Side-chain chemistry at a nanobody interface with a glutamyl-tRNA reductase dimerisation domain-containing protein

A helical surface that mixes carboxylates with hydrophobic side chains poses a double problem: a binder must cover the nonpolar patches without depriving the nearby charges of water or a polar partner. Here such a site belongs to a bacterial tetrapyrrole biosynthesis glutamyl-tRNA reductase dimerisation domain-containing protein, and the binder is a nanobody. All structures, and all verdicts on whether a mutation strengthens, weakens or maintains binding, come from computation rather than measurement.

Target sequence: MSKLFFDQLLVLDEVEGEIKKIAKTREEKEELWGLVDEMVHHRVLGCVLDKLPRENHEEFLERFHAAPQDESLLDYLKEKIGDNIDELIRQEIGDLAFELLEDIRAEKK

Starting nanobody: EVQLVESGGGVVQPGRSLRLSCAASGFFFRFSTMHWVRQAPGKGLEWIGNIDYRGRTEYNPSLKSLVTISRDDSTNTLYLQMNSLRAEDTAIYYCARGRGYYDYRGYFSYSLDYWGKGTLVTVSS

Backbone model:
């Protein structure tokens, strides 16, 4: 997983366990983690952009693309959205993890 | 090796329906976002829509009422159902795998990294 400004909010341990069961090669594990990484980016950025005033989107996206690991991005989001953005991000990641676990376990493969 | 193979194209009469298939292999189709794109003769590429790993779809607004995208994860197959076909729907239809990102304007967009060879649909009266 790439280092991101919200890494301290990630809880993906159970998903990692299920990936190890279904991906048998290093290449398969890397592919699945790449897909999870994309899903995390989509869910978190979708949540953030939904809450962030439109006028702030361009500045946020420029800073994110230039330095996605920059922890000051979270401070910026708290200033523009509110201090509860941490909890909203945690909820999105938790929802994603739950969905992935259900889907992987339903495949039994 | 990623492979995407479209099928189900052919000649159809206007007003009829047609379902295209895309057989996928060499990647985790189950967790991938898949797209349909078409190209009419002498024209540019026109995005039709996509379907994500949860089955959620997005459509080109101009085509939304005419098409339905679905997936069968047990057979790694992507589908495009097209209804009320018109002569302007004549095109080569491609399936593709995409990666999502947010563009500079804040819109979610896709980079399509693998494409099939396409299947030709001809709508002829």
């Amino acid at each position: 997983m790439s280092k991101l400004f919200f890494d301290q909010l990630l809880v993906l341990d159970e998903v990692e366990g299920e990936i190890k069961k279904i991906a048998k090669t290093r290449e398969e594990k890397e592919e699945l983690w790449g897909l999870v990484d994309e899903m995390v980016h989509h869910r978190v950025l979708g949540c953030v952009l939904d809450k962030l005033p439109r006028e702030n989107h361009e500045e946020f996206l420029e800073r994110f693309h230039a330095a996605p690991q920059d922890e000051s991005l979270l401070d910026y989001l708290k200033e523009k959205i509110g201090d509860n953005i941490d909890e909203l991000i945690r909820q999105e990641i938790g929802d994603l993890a739950f969905e992935l676990l259900e889907d992987i376990r339903a495949e039994k493969k | 090796e990623v492979q995407l193979v479209e099928s189900g194209g052919g000649v159809v009469q206007p007003g009829r329906s047609l379902r295209l298939s895309c057989a996928a292999s060499g990647f985790f189709f189950r967790f991938s976002t898949m797209h349909w794109v078409r190209q009419a003769p002498g024209k540019g590429l026109e995005w039709i829509g996509n379907i994500d790993y949860r089955g959620r779809t997005e459509y080109n607004p101009s085509l939304k009422s005419l098409v339905t995208i679905s997936r069968d994860d047990s057979t790694n197959t992507l589908y495009l159902q097209m209804n009320s076909l018109r002569a302007e729907d004549t095109a080569i239809y491609y399936c593709a795998r995409g990666r999502g990102y947010y563009d500079y304007r804040g819109y979610f967009s896709y980079s399509l990294d693998y494409w099939g060879k396409g299947t030709l649909v001809t709508v002829s009266s």

Residues are numbered sequentially along each chain, not by an antibody scheme. Each variant is made from, and compared with, the incumbent, the best design up to that point.

Variant 1. F108Q replaces a CDR3 phenylalanine that rests against target H42. The mutation is predicted to diminish binding and is discarded. Glutamine still lies against H42 and adds a hydrogen bond to it, while binder R97 gains a salt bridge to target E31. These polar links apparently do not repay the loss of an aromatic face beside the histidine ring.

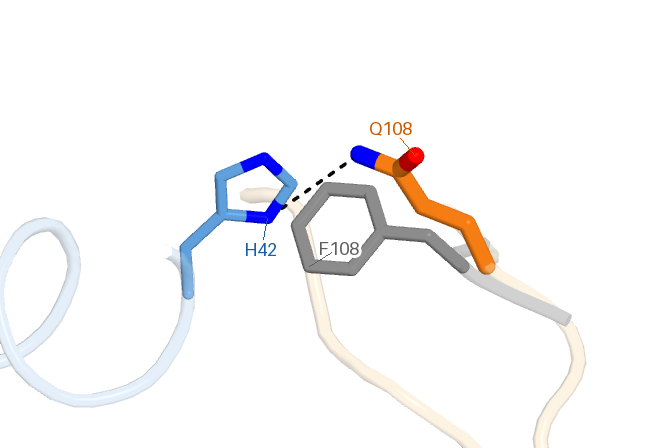
F108Q beside target H42, with the old side chain in gray, the new one in orange and the target residue in blue. Dashes in these pictures mark polar contacts in a single prediction; the text goes by what most predictions agree on, which may be fewer bonds.

Variant 2. F27Y adds a hydroxyl to a CDR1 ring that only grazes target E31. The result is a predicted loss, so F27 stays. Tyrosine makes the same marginal contact, and the interface offers no clear explanation, although the added polar group finds no partner on the target.

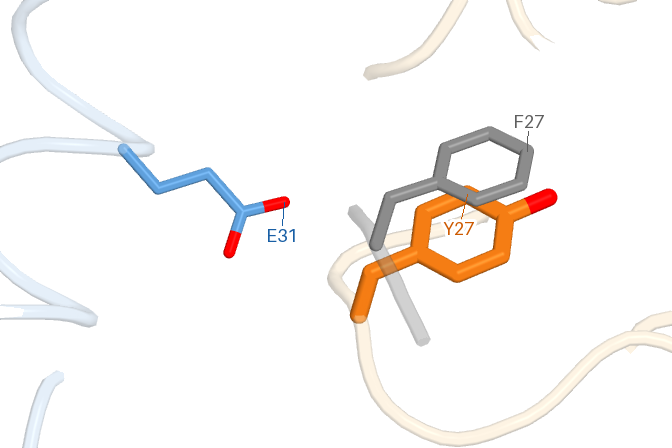
F27Y, shown with target E31.

Variant 3. G100R puts a long, charged side chain on a CDR3 glycine whose backbone hydrogen-bonds to target E38. Binding is predicted to diminish sharply, and the incumbent stands. Arginine keeps that bond, presses against target E38 and H42, and hydrogen-bonds to the latter. Binder Y102, however, picks up target H41 while losing its contact with L49 and its backbone bond to H65. The extra bulk probably displaces the loop from a more favorable seat.

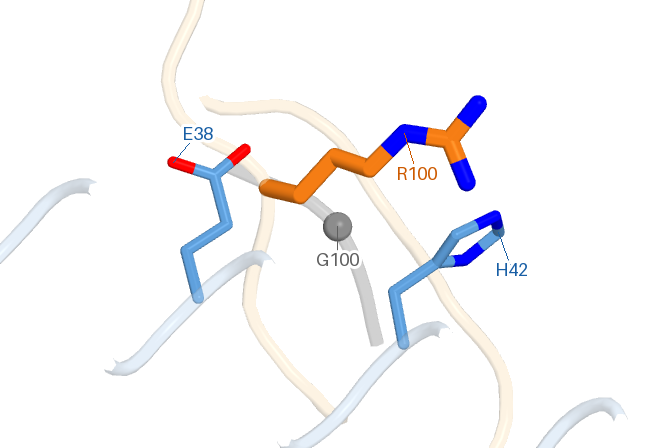
G100R, shown with target E38 and H42.

Variant 4. R54Y exchanges a CDR2 arginine, which lies along target E99, for a neutral aromatic residue. A predicted loss follows, and arginine is retained. Tyrosine hydrogen-bonds to target R43 and E99, and the neighboring binder Y53 switches its hydrogen bond from target E99 to D103. Beside so acidic a helix, a positive charge is plausibly worth more than these neutral bonds.

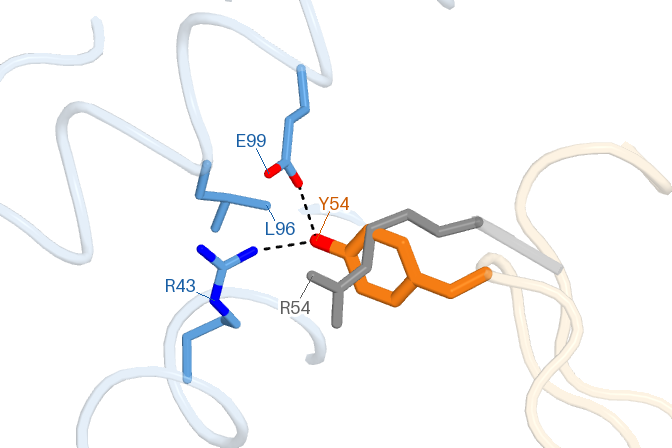
R54Y, shown with target R43, L96 and E99.

Variant 5. F27H places an imidazole at the CDR1 position where phenylalanine skims target E31. It is predicted to diminish binding and is not kept. Histidine settles against target I22 and L32, and binder F31 reaches target L35 and V36, but binder F28 loses its backbone hydrogen bond to target E31. The rearrangement seems to cost more than the new contacts return.

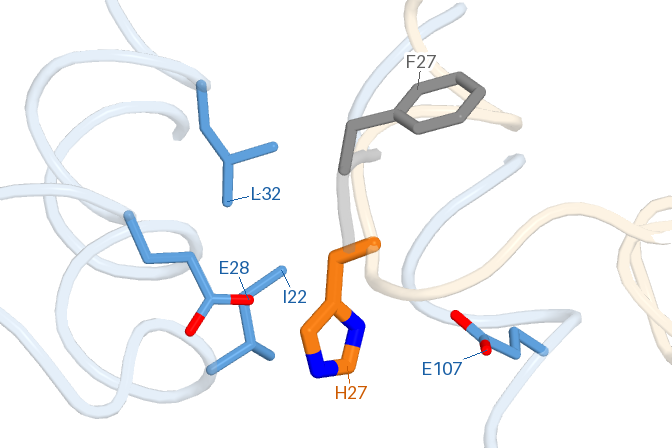
F27H with target I22, E28, L32 and E107, the old binder superimposed on the new pose.

Variant 6. G98K introduces lysine at a CDR3 glycine that scarcely meets target E38. The predicted loss is large, and glycine remains. Lysine forms no salt bridge with E38. Although binder R56 and R97 gain salt bridges, binder F31 leaves target L32 and binder Y102 loses its backbone bond to target H65. The loop may depend on glycine's small size or backbone freedom.

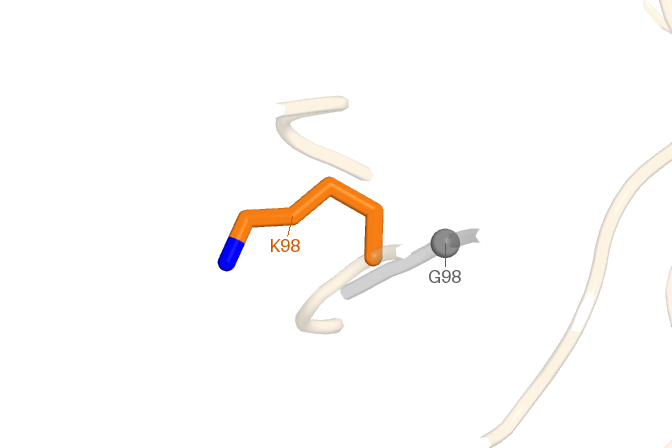
G98K, with no target residue near enough to be drawn.

Variant 7. R30Y substitutes tyrosine for a CDR1 arginine that lies against target D103 and forms a salt bridge with it. This is predicted to diminish binding greatly, so the incumbent is unchanged. The ring contacts target D103 and E107 but can offset the charge of neither. Covering carboxylates while removing their counter-charge is the likely penalty.

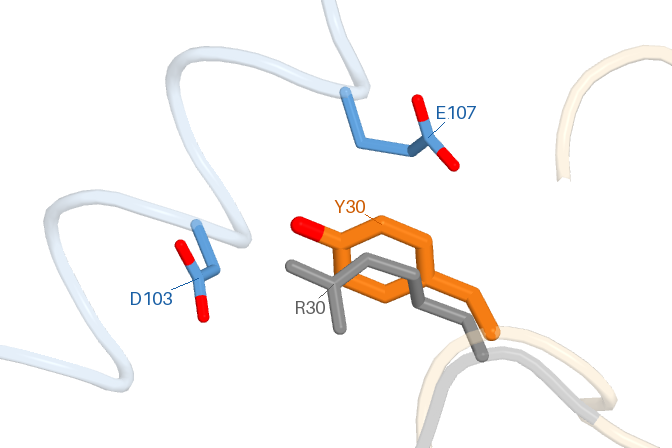
R30Y, shown with target D103 and E107.

Variant 8. F28W enlarges a CDR1 residue that sits against target E28, E31 and L32 and hydrogen-bonds to E31 through its backbone. The mutation is predicted to boost binding, and this variant becomes the incumbent. Tryptophan preserves those contacts, extends to target I22, A23 and K109, and hydrogen-bonds to the backbone of E28. Binder R97 also pairs with target E31. The indole probably suits this patch because it offers both a broader surface and an NH donor.

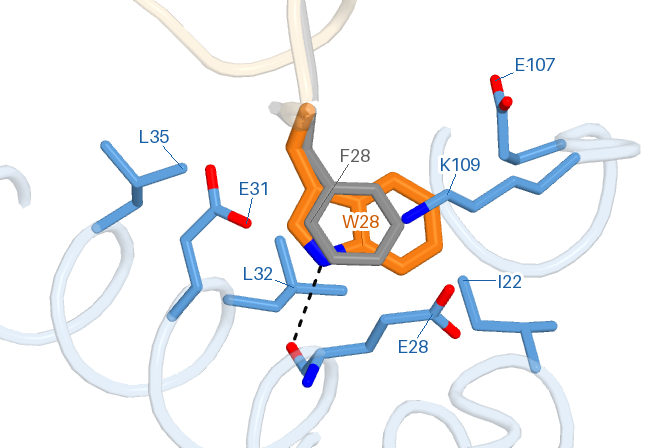
F28W among target I22, E28, E31, L32, L35, E107 and K109.

Variant 9. Y104F removes the hydroxyl from a CDR3 tyrosine in glancing contact with target E58, L61, E62 and H65. Predicted binding is essentially unchanged, and tyrosine stays. Phenylalanine still brushes L61 and H65. Elsewhere, binder Y102 gains hydrogen bonds to the target backbone, while binder R99 loses a salt bridge to target E38. On balance, the hydroxyl appears dispensable.

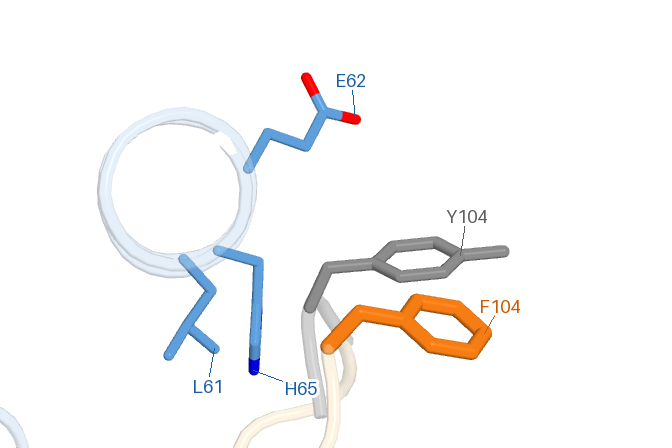
Y104F, shown with target L61, E62 and H65.

Variant 10. Y104W gives the same position, on the fringe of target E58, L61, E62 and H65, a larger ring. Neither gain nor loss is predicted, and the mutation is not adopted. Tryptophan makes only a faint contact with L61, which suggests that this position is too peripheral for ring size to matter.

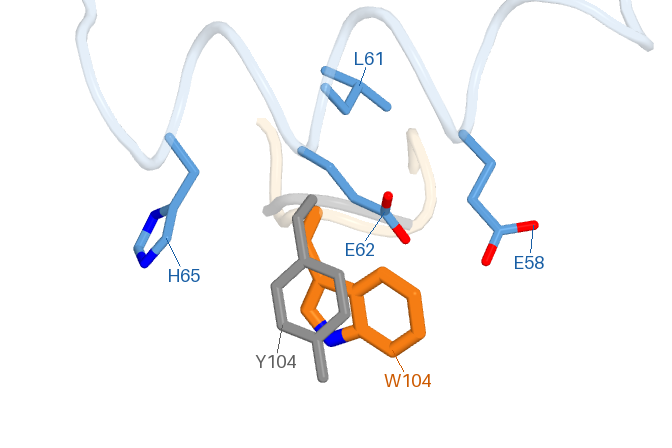
Y104W, shown with target E58, L61, E62 and H65.

Variant 11. S109T adds a methyl group to a CDR3 serine that has no persistent contact with the target. There is a predicted gain, and the mutation joins F28W in the incumbent. Threonine makes no lasting contact either, but binder R99 now lies against target L35. The effect is presumably indirect, with the β-branched side chain perhaps steadying the loop.

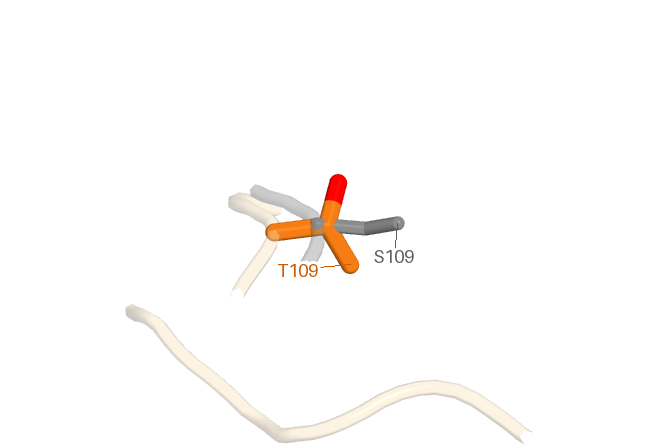
S109T, with no target residue near enough to be drawn.

Variant 12. F31L puts an aliphatic side chain in place of a CDR1 ring lodged against target L32, D103, I104 and E107. A large predicted loss rules it out. Leucine touches target M39 and D103 but not L32 or I104, and binder W28 shifts, losing target A23 and its bond to the E28 backbone. Hydrophobicity alone seems insufficient; spanning these helices probably takes the length and flat face of the ring.

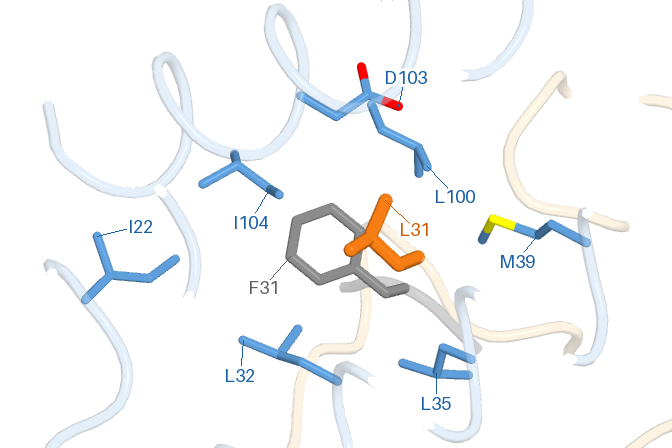
F31L among target I22, L32, L35, M39, L100, D103 and I104.

Variant 13. F27R brings a positive charge to the CDR1 position where phenylalanine lightly touches target E31. Binding is predicted to diminish, and F27 is kept. Arginine forms a salt bridge with target E28 and hydrogen-bonds to the I22 backbone, but binder W28 loses its backbone bond to target E31, and binder R54 loses target E99 and E102. Tyrosine, histidine and arginine are all more polar than phenylalanine, so a nonpolar ring may serve here to support CDR1.

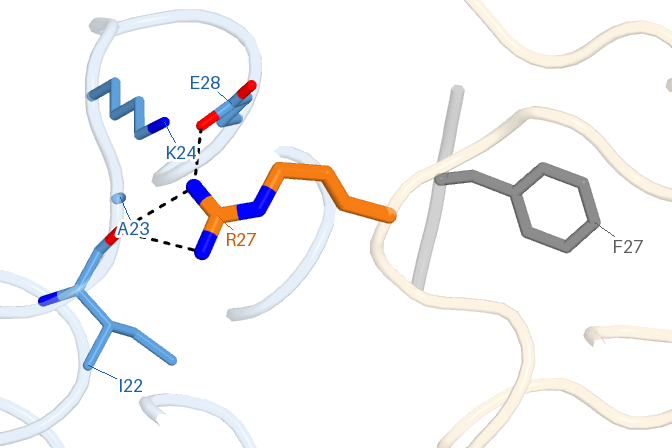
F27R with target I22, A23, K24 and E28, the old binder superimposed on the new pose.

Variant 14. F108L swaps the CDR3 ring that leans on target H42 for a branched hydrocarbon. The outcome is a predicted loss, leaving the incumbent in place. Leucine still meets H42, but binder R99 loses its contact with target L35. Since glutamine and leucine both reach the histidine and both fall short, aromatic character is the likely requirement.

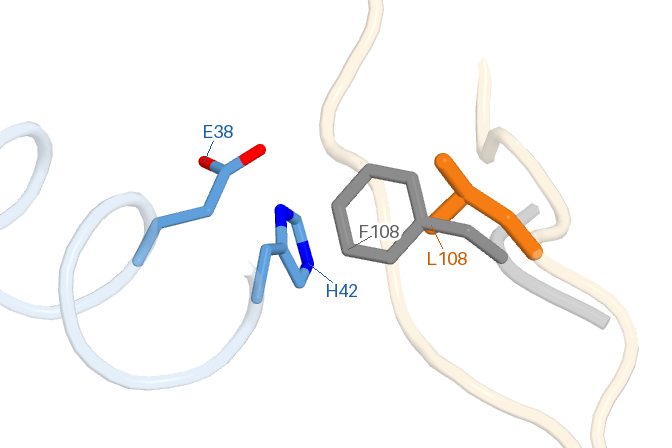
F108L, shown with target E38 and H42.

Variant 15. D52R reverses the charge of a CDR2 aspartate that makes no stable contact with the target. It is predicted to boost binding and is carried forward with F28W and S109T. Arginine reaches target H42, binder F31 adds target M39 and L100, and binder W28 adds target E107. In exchange, binder R30 loses its salt bridge to target D103, and binder Y102 its packing against target G46. Both a better charge match to the acidic surface and fuller hydrophobic packing may contribute.

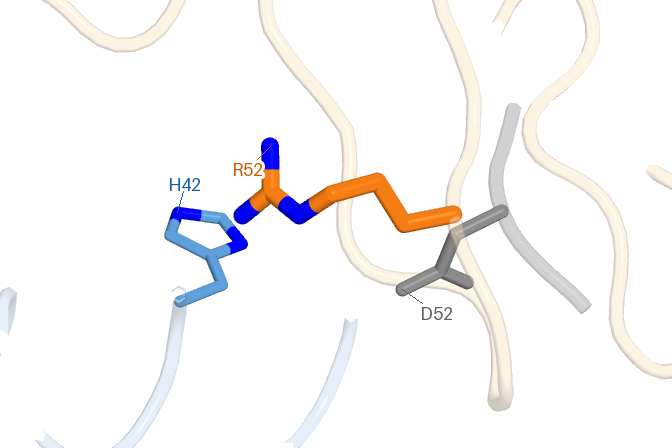
D52R, shown with target H42.

Variant 16. Y53I replaces a CDR2 tyrosine that covers target M39, E99, L100 and D103, hydrogen-bonding to D103 and to the backbone of E99 and L100. Predicted binding holds level, and tyrosine is retained. Isoleucine keeps only M39 and D103, but binder R54 now bonds to the target E99 backbone and lies against D103, while binder R30 reaches target A106. These neighbors may compensate for what is lost.

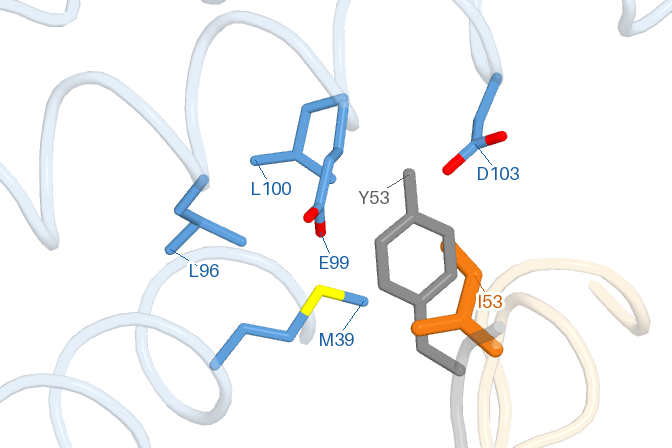
Y53I among target M39, L96, E99, L100 and D103.

Variant 17. R54K changes the cationic group of a CDR2 residue that rests on target E99 and forms salt bridges with E102 and D103. No appreciable change is predicted, so arginine stays. Lysine retains only the bridge to target D103. Together with the predicted loss for tyrosine, this suggests that the charge matters more than the exact contacts of the guanidinium group.

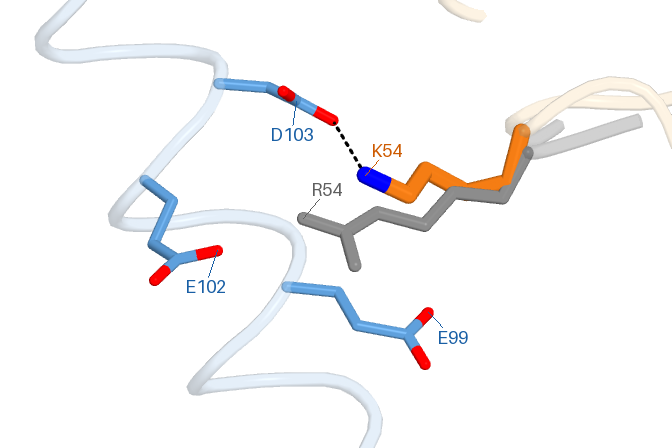
R54K, shown with target E99, E102 and D103.

Variant 18. F31N places a small amide where the CDR1 ring nestles among target L32, M39, L100, D103 and I104. The mutation is predicted to diminish binding severely and is rejected. The complex cannot be modelled reliably, so no new contacts can be described. Like leucine, asparagine probably fails to span the patch, and its polarity would also sit poorly among these mostly nonpolar neighbors.

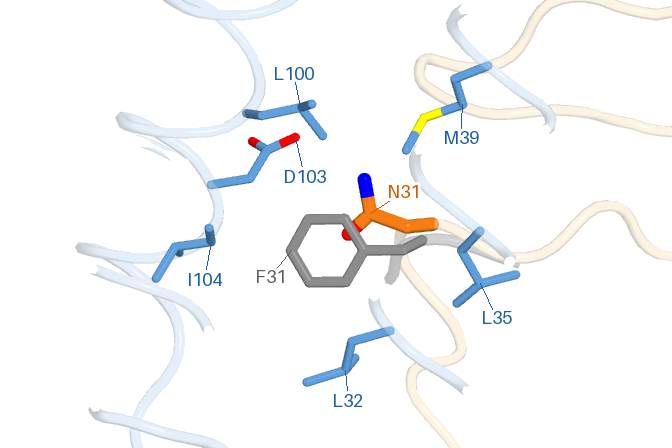
F31N, shown with target L32, L35, M39, L100, D103 and I104.

The best design overall is variant 15, which carries F28W, D52R and S109T. It shows a large predicted gain over the starting nanobody, and its interface is modelled with confidence.

Final nanobody: EVQLVESGGGVVQPGRSLRLSCAASGFWFRFSTMHWVRQAPGKGLEWIGNIRYRGRTEYNPSLKSLVTISRDDSTNTLYLQMNSLRAEDTAIYYCARGRGYYDYRGYFTYSLDYWGKGTLVTVSS

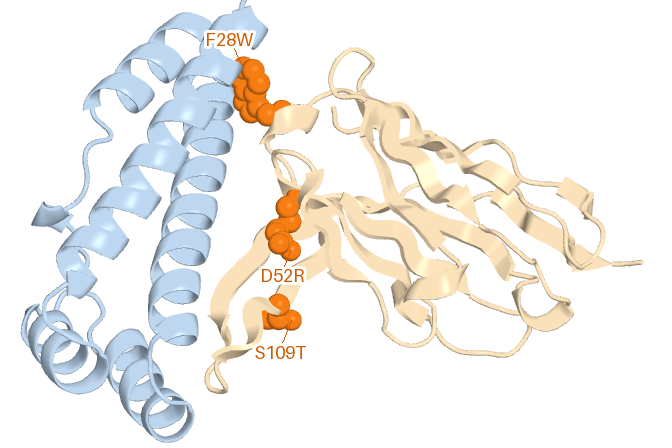
The whole final complex, with the target in pale blue, the binder in pale orange and the side chains that differ from the start as orange spheres.

For this target, the predictions favor aromatic anchors surrounded by positive charge. Binder position 28 does better with tryptophan, which covers target I22, A23 and L32 and bonds to the target backbone. Position 31 strongly prefers phenylalanine, bridging target L32 and M39 to L100 and I104, and position 108 prefers a ring against target H42. Binder Y102 lies across target H42, L45 and L49, although no mutation tests it. Around these anchors, arginine is favored at binder positions 30 and 52 and either arginine or lysine at 54, while the unmutated binder R97 and R99 pair with target E31 and E38.

The predictions also favor residues that seem to shape the binder's loops: phenylalanine at 27, glycine at 98 and 100, and threonine at 109. Position 53 tolerates isoleucine, and position 104 other aromatic rings. The changes to avoid are replacing the anchor rings with non-aromatic residues, exchanging the cations at 30 or 54 for tyrosine, making position 27 more polar, and putting long side chains on these CDR3 glycines. Even on this acidic surface, an added cation or hydrogen bond can bring a predicted loss when established contacts are disturbed.